# Substitutions in an antibody Fv against a MIP18 family-like domain-containing protein

The target is a MIP18 family-like domain-containing protein.

Target sequence: MDKEALKEKIIAALRNVYDPEIPVNVYDLGFIYNIDISDEGKVHILMTLTVPGCPIYHIITRNVAETIKQIEGVKDVEVELTFEPRWSIDKITEEGKKKLRELGYNI

Starting Fv: VH: QVQLVQSGAEVKKPGASVKVSCKAFGYTFTIYVIHWVRQAPGQGLEWVGWIIDNNGDTKYAQKFQGRVTMTRDTSISTAYMELSRLRSDDTAVYYCARLVYNLFGGLYEVWGQGTMVTVSS VL: DIQMTQSPSSVSASVGDRVTIACRASQDIRGFLNWYQQRPGKAPQLLIYAASRLQSGVPSRFSGSGSGTDFTLTINSLQPEDFATYYCQQTLSETPTFGGGTKLEIK

A model of the two together, with the target as the first chain:
Amino acid sequence: MDKEALKEKIIAALRNVYDPEIPVNVYDLGFIYNIDISDEGKVHILMTLTVPGCPIYHIITRNVAETIKQIEGVKDVEVELTFEPRWSIDKITEEGKKKLRELGYNI
Amino acid sequence: QVQLVQSGAEVKKPGASVKVSCKAFGYTFTIYVIHWVRQAPGQGLEWVGWIIDNNGDTKYAQKFQGRVTMTRDTSISTAYMELSRLRSDDTAVYYCARLVYNLFGGLYEVWGQGTMVTVSS
Amino acid sequence: DIQMTQSPSSVSASVGDRVTIACRASQDIRGFLNWYQQRPGKAPQLLIYAASRLQSGVPSRFSGSGSGTDFTLTINSLQPEDFATYYCQQTLSETPTFGGGTKLEIK
Repeated sequence: MDKEALKEKIIAALRNVYDPEIPVNVYDLGFIYNIDISDEGKVHILMTLTVPGCPIYHIITRNVAETIKQIEGVKDVEVELTFEPRWSIDKITEEGKKKLRELGYNI
Repeated sequence: QVQLVQSGAEVKKPGASVKVSCKAFGYTFTIYVIHWVRQAPGQGLEWVGWIIDNNGDTKYAQKFQGRVTMTRDTSISTAYMELSRLRSDDTAVYYCARLVYNLFGGLYEVWGQGTMVTVSS
Repeated sequence: DIQMTQSPSSVSASVGDRVTIACRASQDIRGFLNWYQQRPGKAPQLLIYAASRLQSGVPSRFSGSGSGTDFTLTINSLQPEDFATYYCQQTLSETPTFGGGTKLEIK
């Protein structure tokens, strides 16, 4: 399979998964630390959130997993939540910073 | 602007149950976490539990496990906390509070006005 | 559960005084600590989140500091409306816990 093409589709899909409190997608917020694709089409997502004790984290990770599962060529998805390294504003993409500035953040 | 309006004061006998409501106004988000916090007269704040209004998932403080049930009705934007087998030491003001997240963390920005529950024989 | 210990349990002070209130966590909570003010007969109000970030509309005489296990709330020029009880709260875990409170009384 063409893992590069599949990874681009995964990133595009992640740009449609939004933080429930901040109306910016999880990819542009810098929450996605790693995307790994096996030869069999198994996808492993390493991601973070800003707050470790957030009770909605399982909803967010489930939404990520469900969105990626719908992509042609994906056989299985595992989403792993980590807080190492700690998230920081430097992880936000340039597009994410633009969207946050439109919402009134000083970034 | 989000507001939380709670049901009125309740007087109950030991062994009874009480159900407190918390109605939200000004919803602009798809997922809210409603926390319940109580305060006995002259005492501090004590976390009871939370409910996610979207899917009904709950978590309760261990002290209340088995006696508390939190529910919601999304059609009327209302969360409920029911406490059973009431004892006199359950006498308290019961608050609901909405957890809000921003880039810098979670915070209880909005609180209900409180519901006094008095348990006496 | 993470235990939160406040000290002192009460303090008497005069208008214009500088007051400090301490909060200690039973384990490292990084910077995930909030401070609340509760006036008699009212619901608590958020003063400070993330240890040191001032909530909108809160006077600049309030400040917070600390990380790890030791945190401080400071009121630099006590005003009559600051007569209240102050609570710290950890938000590291899904099961947030409060300190026992510090009652601030006017001399």

All structures and binding outcomes here are computed predictions, unsupported by any experiment.

## The heavy-chain loops around target Glu21 and Pro55

Design 1 introduces H:Y32A, H:V33G, H:N55P and H:R98K into the starting Fv, the initial reference (H: and L: mark the sequentially numbered heavy and light chains; target residues have no prefix). H:Arg98 forms a salt bridge with Glu21, which H:Tyr32 grazes, while H:Val33 rests on Pro55 and H:Asn55 brushes His58 and Ile59. After these substitutions, the binder shows a loss in predicted affinity. The salt bridge and the packing at H:33 both disappear, and either loss may contribute.

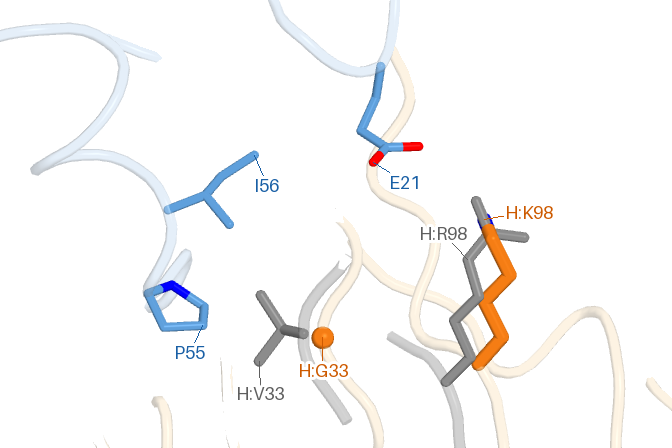
H:V33G and H:R98K near Glu21, Pro55 and Ile56, with old side chains gray, new ones orange and target residues blue. In every panel, a dashed line is a polar contact in that particular model; the description keeps to bonds found in a majority of the models.

Design 2 combines H:Y101R and H:F104Y. H:Tyr101 lies against Glu21, Val51 and Cys54, whereas H:Phe104 has no stable contact. The pair increases predicted affinity, and this design becomes the reference. H:Arg101 retains the packing, extends it to Ile56, forms salt bridges with Asp19 and Glu21 and makes a backbone hydrogen bond to Glu21. H:Tyr104 meets Tyr105. Arginine plausibly suits this site by offering both a positive charge and a long aliphatic stem, although neither substitution is tested alone.

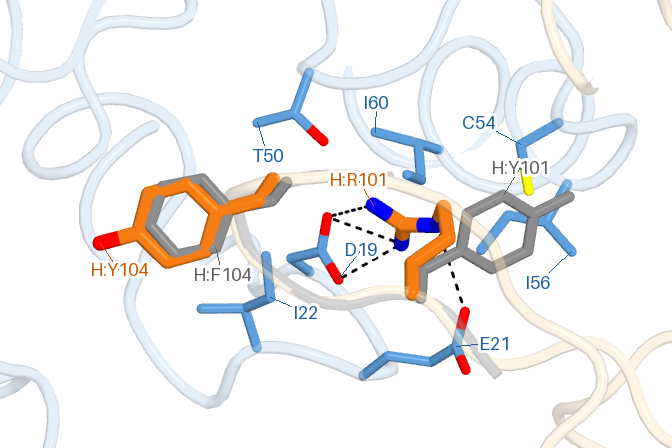
H:Y101R and H:F104Y with target Asp19, Glu21, Ile22, Cys54 and Ile56.

## CDR-H3 and the flanking contacts

Design 3 carries H:V33I, H:L103Y and L:L92Y. H:Val33 contacts Pro55, H:Leu103 sits among Ile22, Trp87, Leu100 and Tyr105, and L:Leu92 engages Pro52 and the Gly53 backbone. The variant is predicted to bind far less strongly than the reference. The larger residues keep these contacts and add Ile56 and Leu29, but H:Tyr32 packing and the H:Arg101 backbone hydrogen bond are lost at Glu21. Extra bulk may displace the neighboring residues.

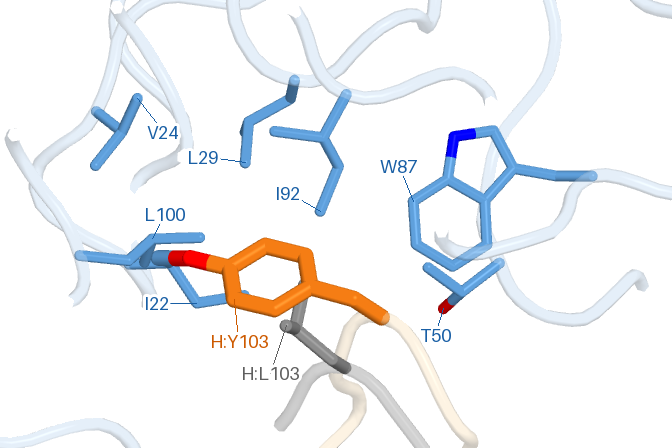
H:L103Y among target Ile22, Leu29, Trp87 and Leu100.

Design 4 pairs H:W50V with H:G105M. H:Trp50 lies against Pro55, and H:Gly105 just reaches Val51. After the change, predicted affinity falls far below that of the reference. The complex cannot be modelled reliably, so lost aromatic packing and crowding at the former glycine remain conjectures.

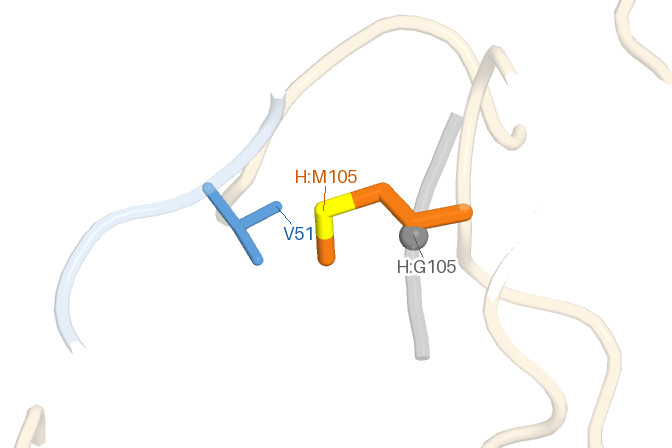
H:G105M beside target Val51.

Design 5 makes H:V33Y, H:V100S, L:R30L and L:E94T. H:Val33 contacts Pro55, H:Val100 grazes Glu21, and L:Arg30 lies against the like-charged Arg86. L:Glu94 contacts Gly53 and Pro55 and hydrogen-bonds to Tyr57. Together the substitutions decrease computed affinity. H:Tyr33 still meets Pro55 and L:Leu30 removes the charge conflict, but L:Thr94 retains only Gly53, and H:Asn54 leaves Ile59. These losses may outweigh the electrostatic relief.

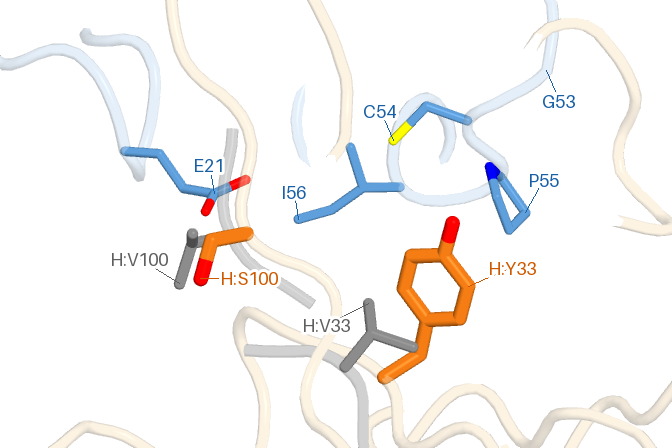
H:V33Y and H:V100S near target Glu21, Cys54 and Pro55.

Design 6 contains H:V100L, L:D28R and L:F32L. H:Val100 and L:Asp28 make marginal contact with Glu21 and Arg86, respectively, and L:Phe32 covers Val51 and Pro52. The variant is expected to bind about as strongly as the reference, which is retained. L:Leu32 keeps only Val51 and H:Tyr32 loses its Glu21 packing. New contacts of H:Ile31 with Ile59, H:Ile52 with Ile56 and H:Arg101 with Thr50 possibly compensate.

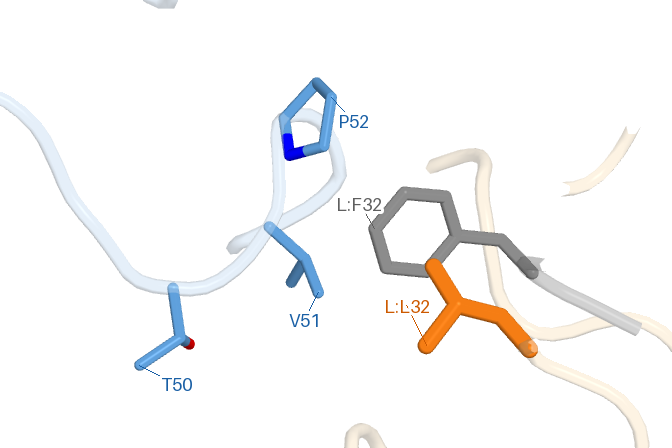
L:F32L beside target Thr50, Val51 and Pro52.

Design 7 introduces H:L103F, H:G105R and L:L92I. H:Leu103 occupies the hydrophobic patch around Trp87, H:Gly105 skims Val51, and L:Leu92 engages Pro52 and Gly53. With these substitutions, the binder shows a large predicted loss in affinity. The Fv shifts, pulling H:Trp50 and H:Ile52 off Pro55, and L:Ile92 makes its backbone hydrogen bond to His58. H:Phe103 stays in the patch, while H:Arg105 finds no lasting partner. The enlarged loop may not fit the earlier orientation.

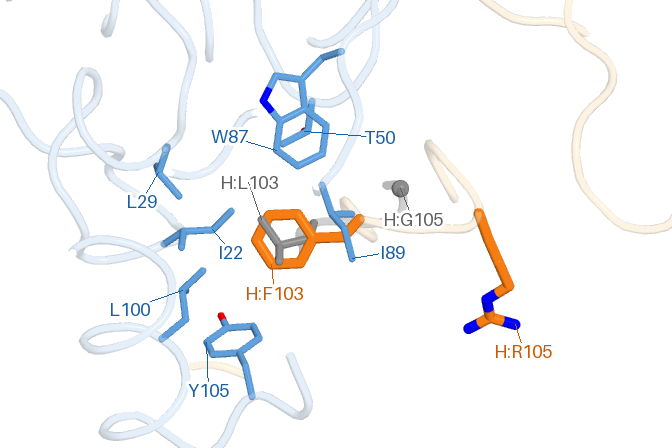
H:L103F and H:G105R with target Ile22, Thr50, Trp87, Leu100 and Tyr105.

Design 8 combines H:L99V, H:V100T and L:D28E. The original contacts are all slight: H:Leu99 with Glu21, Cys54 and Pro55, H:Val100 with Glu21, and L:Asp28 with Arg86. The changes sharply decrease predicted affinity. No dependable binding geometry emerges, and the original contacts do not explain so large an effect.

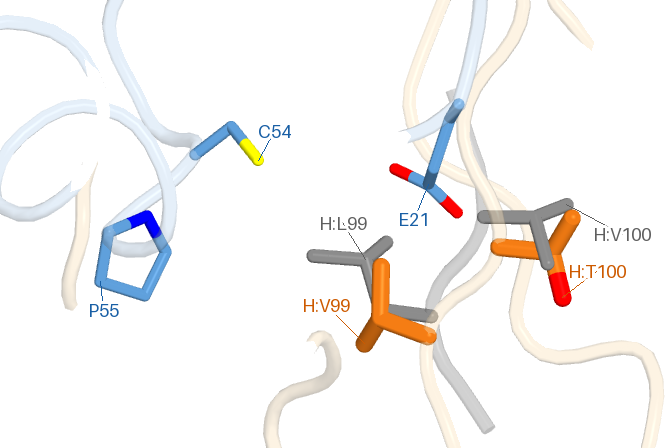
H:L99V and H:V100T near target Glu21, Cys54 and Pro55.

## Target segments Asp19 to Ile22 and Thr50 to Tyr57

Design 9 carries H:N102V and L:E94Y. H:Asn102 lightly contacts Ile22, Thr50, Val51 and Tyr105, while L:Glu94 meets Gly53, Pro55 and Tyr57. Modelled binding is far weaker than for the reference. The placement of the Fv is uncertain, but losing the glutamate's hydrogen bond to Tyr57 would be consistent with design 5.

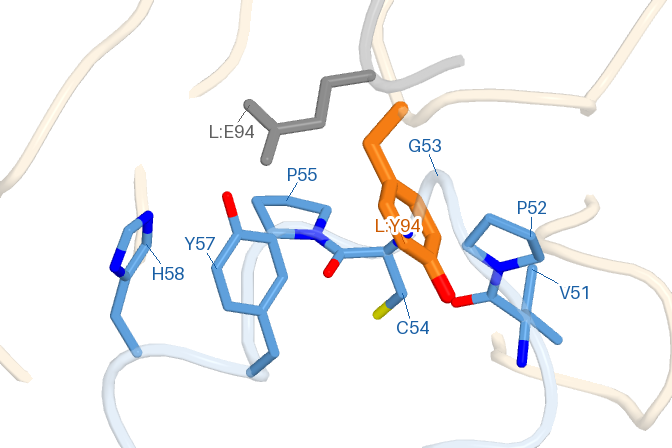
L:E94Y, overlaid on the reference pose, near target Gly53, Pro55 and Tyr57.

Design 10 makes H:I31L and H:R101L. H:Ile31 rests on Pro20, and H:Arg101 pairs with Asp19 and Glu21. After these substitutions, computed affinity drops steeply. New contacts cannot be assigned with confidence. Leucine cannot form salt bridges, making the loss of arginine a likely contributor.

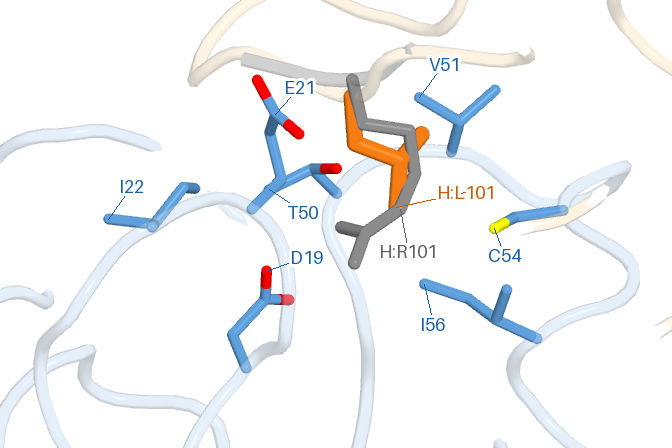
H:R101L with target Asp19, Glu21, Val51 and Cys54.

Design 11 contains H:I31F, H:L103Q and L:E94T. The replaced residues contact Pro20, the Trp87 patch, and Gly53, Pro55 and Tyr57, respectively. The combination greatly decreases predicted affinity and leaves the binding mode unresolved. A polar glutamine may suit the hydrophobic patch poorly, and threonine at L:94 already lacks the Tyr57 bond in design 5.

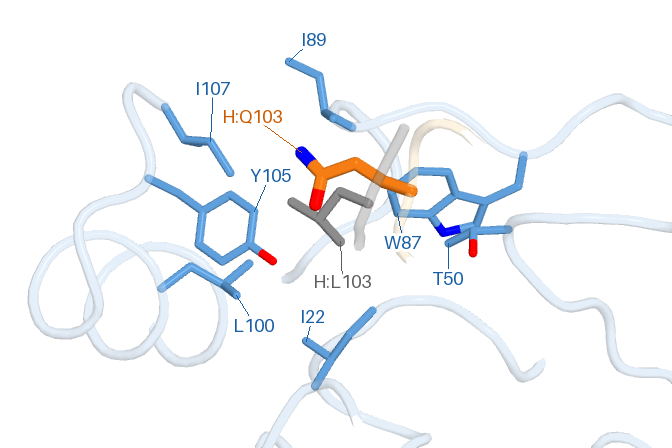
H:L103Q, overlaid on the reference pose, among target Ile22, Trp87, Leu100 and Tyr105.

Design 12 introduces H:N55M, H:R101N, L:F32Q and L:E94F. H:Asn55 grazes Ile59 and Arg62, H:Arg101 bridges Asp19 and Glu21, L:Phe32 covers Val51 and Pro52, and L:Glu94 bonds to Tyr57. The variant is predicted to bind much less strongly than the reference. Its orientation is unreliable, but a short, neutral asparagine probably cannot replace the arginine, and the other substitutions may add to the loss.

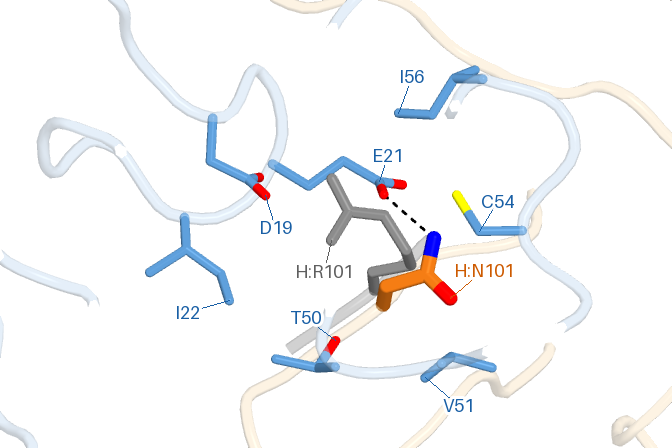
H:R101N with target Asp19, Glu21, Cys54 and Ile56.

## The surface around target Arg86 and Trp87

Design 13 combines H:G106A, H:Y108L, L:R30S and L:L92E. H:Gly106 skims Val51, H:Tyr108 has no persistent contact, L:Arg30 abuts Arg86, and L:Leu92 engages Pro52 and the Gly53 backbone. After the change, the binder shows a gain in predicted affinity and becomes the reference. L:Glu92 trades the leucine's contacts for a salt bridge with Arg86, which L:Ser30 only grazes and L:Phe32 now lies against. H:Ala106 makes light contacts, and H:Leu108 no steady ones. Replacing repulsion with attraction at Arg86 is a plausible explanation, though no substitution is isolated.

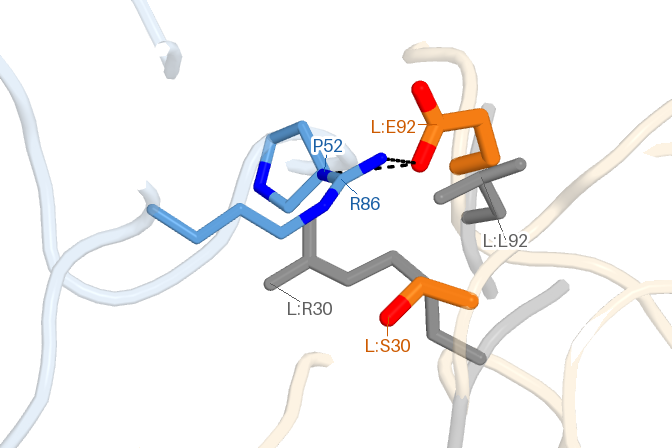
L:L92E and L:R30S near target Pro52 and Arg86.

Design 14 pairs H:N102Y with H:L103R. In the new reference, H:Asn102 makes a backbone hydrogen bond to Thr50, and H:Leu103 contacts Ile22, Trp87 and Ile89. The pair severely reduces computed affinity. No trustworthy complex results; a charge in the hydrophobic patch and a bulky ring beside it could both be unfavorable.

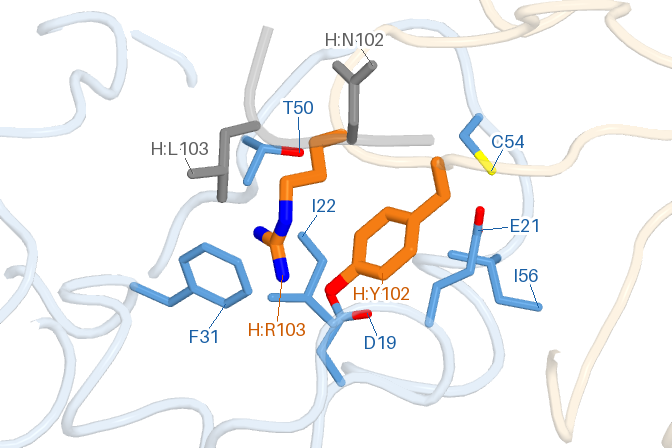
H:L103R and H:N102Y, overlaid on the reference pose, near target Glu21, Ile22, Phe31 and Thr50.

Design 15 makes H:L103V and H:Y104R. H:Leu103 lies against Ile22, Trp87 and Ile89, and H:Tyr104 also meets Ile89. The variant is expected to bind far less strongly than the reference. Both new residues only skim those partners, H:Ile31 and H:Tyr32 lose their Glu21 packing, and H:Ile52 leaves His58. Valine may be too short for the patch, and arginine a poor partner for Ile89.

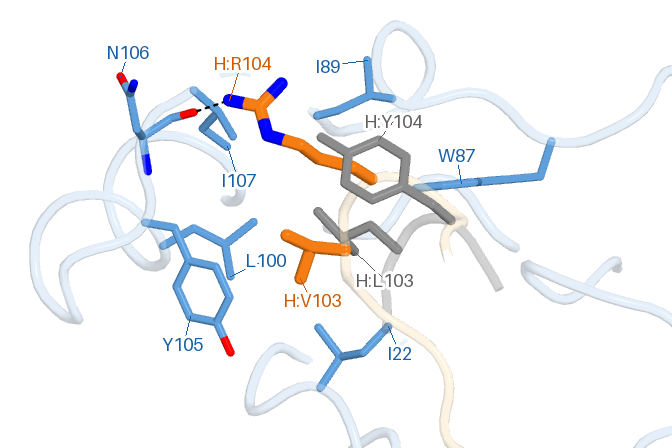
H:L103V and H:Y104R with target Ile22, Trp87, Ile89 and Tyr105.

## CDR-H2 and the helix bearing target Ile59

Design 16 carries H:N54Q, H:V100S and H:E109D. H:Asn54 rests on Ile59, H:Val100 grazes Glu21, and H:Glu109 has no stable target contact. After these substitutions, the binder gains predicted affinity and becomes the reference. The new residues have the same contacts as the old, and H:Arg101 loses its salt bridge with Glu21, so the contacts do not account for the gain.

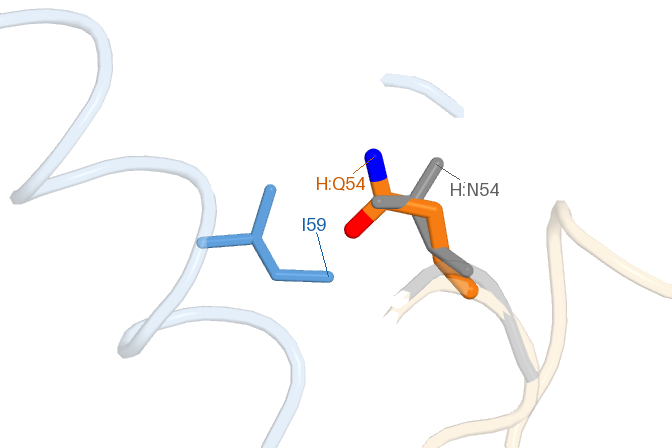
H:N54Q beside target Ile59.

Design 17 introduces H:I52T and H:A106V. H:Ile52 spans Pro55, His58 and Ile59, while H:Ala106 brushes Val51, Pro52 and Gly53. The changes decrease predicted affinity. H:Val106 gains packing against Cys54, but H:Thr52 reaches only Pro55, and H:Ile31 leaves Glu21. Reduced hydrophobic coverage of the helix is a possible cause.

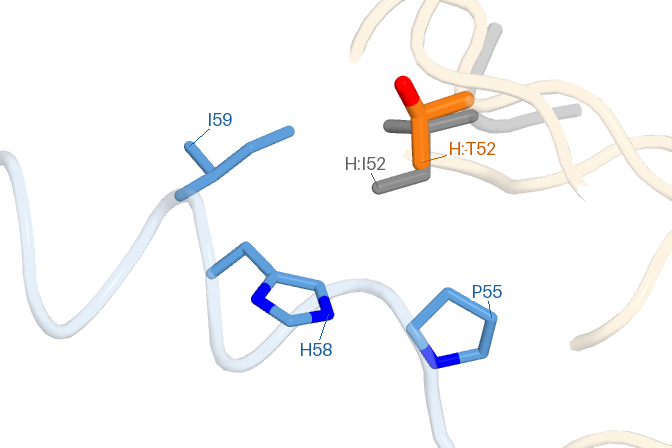
H:I52T beside target Pro55, His58 and Ile59.

## The complete interface

Design 16 is the best overall, with a confidently modelled interface and far better predicted binding than the starting Fv. It carries H:Y101R and H:F104Y from design 2, H:G106A, H:Y108L, L:R30S and L:L92E from design 13, and its own H:N54Q, H:V100S and H:E109D.

Final Fv: VH: QVQLVQSGAEVKKPGASVKVSCKAFGYTFTIYVIHWVRQAPGQGLEWVGWIIDQNGDTKYAQKFQGRVTMTRDTSISTAYMELSRLRSDDTAVYYCARLSRNLYGALLDVWGQGTMVTVSS VL: DIQMTQSPSSVSASVGDRVTIACRASQDISGFLNWYQQRPGKAPQLLIYAASRLQSGVPSRFSGSGSGTDFTLTINSLQPEDFATYYCQQTESETPTFGGGTKLEIK

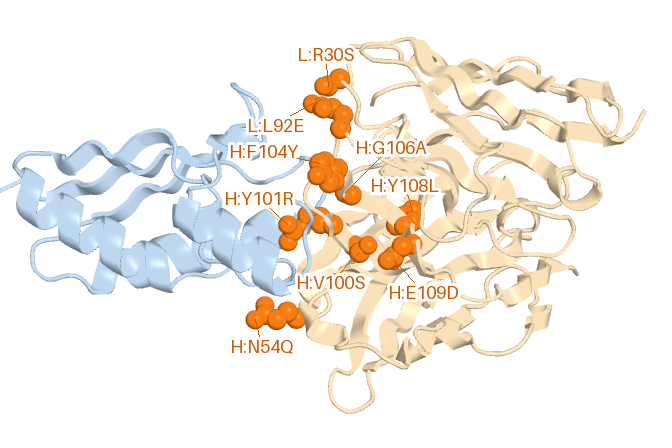
The final complex, with the target pale blue, the binder pale orange and side chains that differ from the start as orange spheres.

Because every design changes several residues, preferences at individual positions are inferences. The predictions favor complementary charges at the target's polar sites. Arginine at H:101 pairs with Asp19 while lying against Glu21, Val51, Cys54 and Ile56. Glutamate at L:92 pairs with Arg86, accompanied by a small neutral residue at L:30. H:Asp57 forms a salt bridge with Arg62, and L:Glu94 hydrogen-bonds to Tyr57.

On the nonpolar surfaces, the predictions favor hydrophobic side chains of matching size. Leucine at H:103 suits the Trp87 patch, with H:Tyr104 against Ile89. H:Val33, H:Trp50 and H:Ile52 surround Pro55, and L:Phe32 covers Val51 and Pro52, although a design with leucine there performs comparably.

The predictions disfavor every design that replaces H:Arg101, H:Val33 or L:Glu94, puts a long side chain at H:Gly105, or exchanges H:Leu103 for an aromatic, polar, charged or shorter residue. Added bulk can bring more contacts yet weaker predicted binding, so the favored approach is to match nearby charges while preserving the fit around Pro55 and Trp87.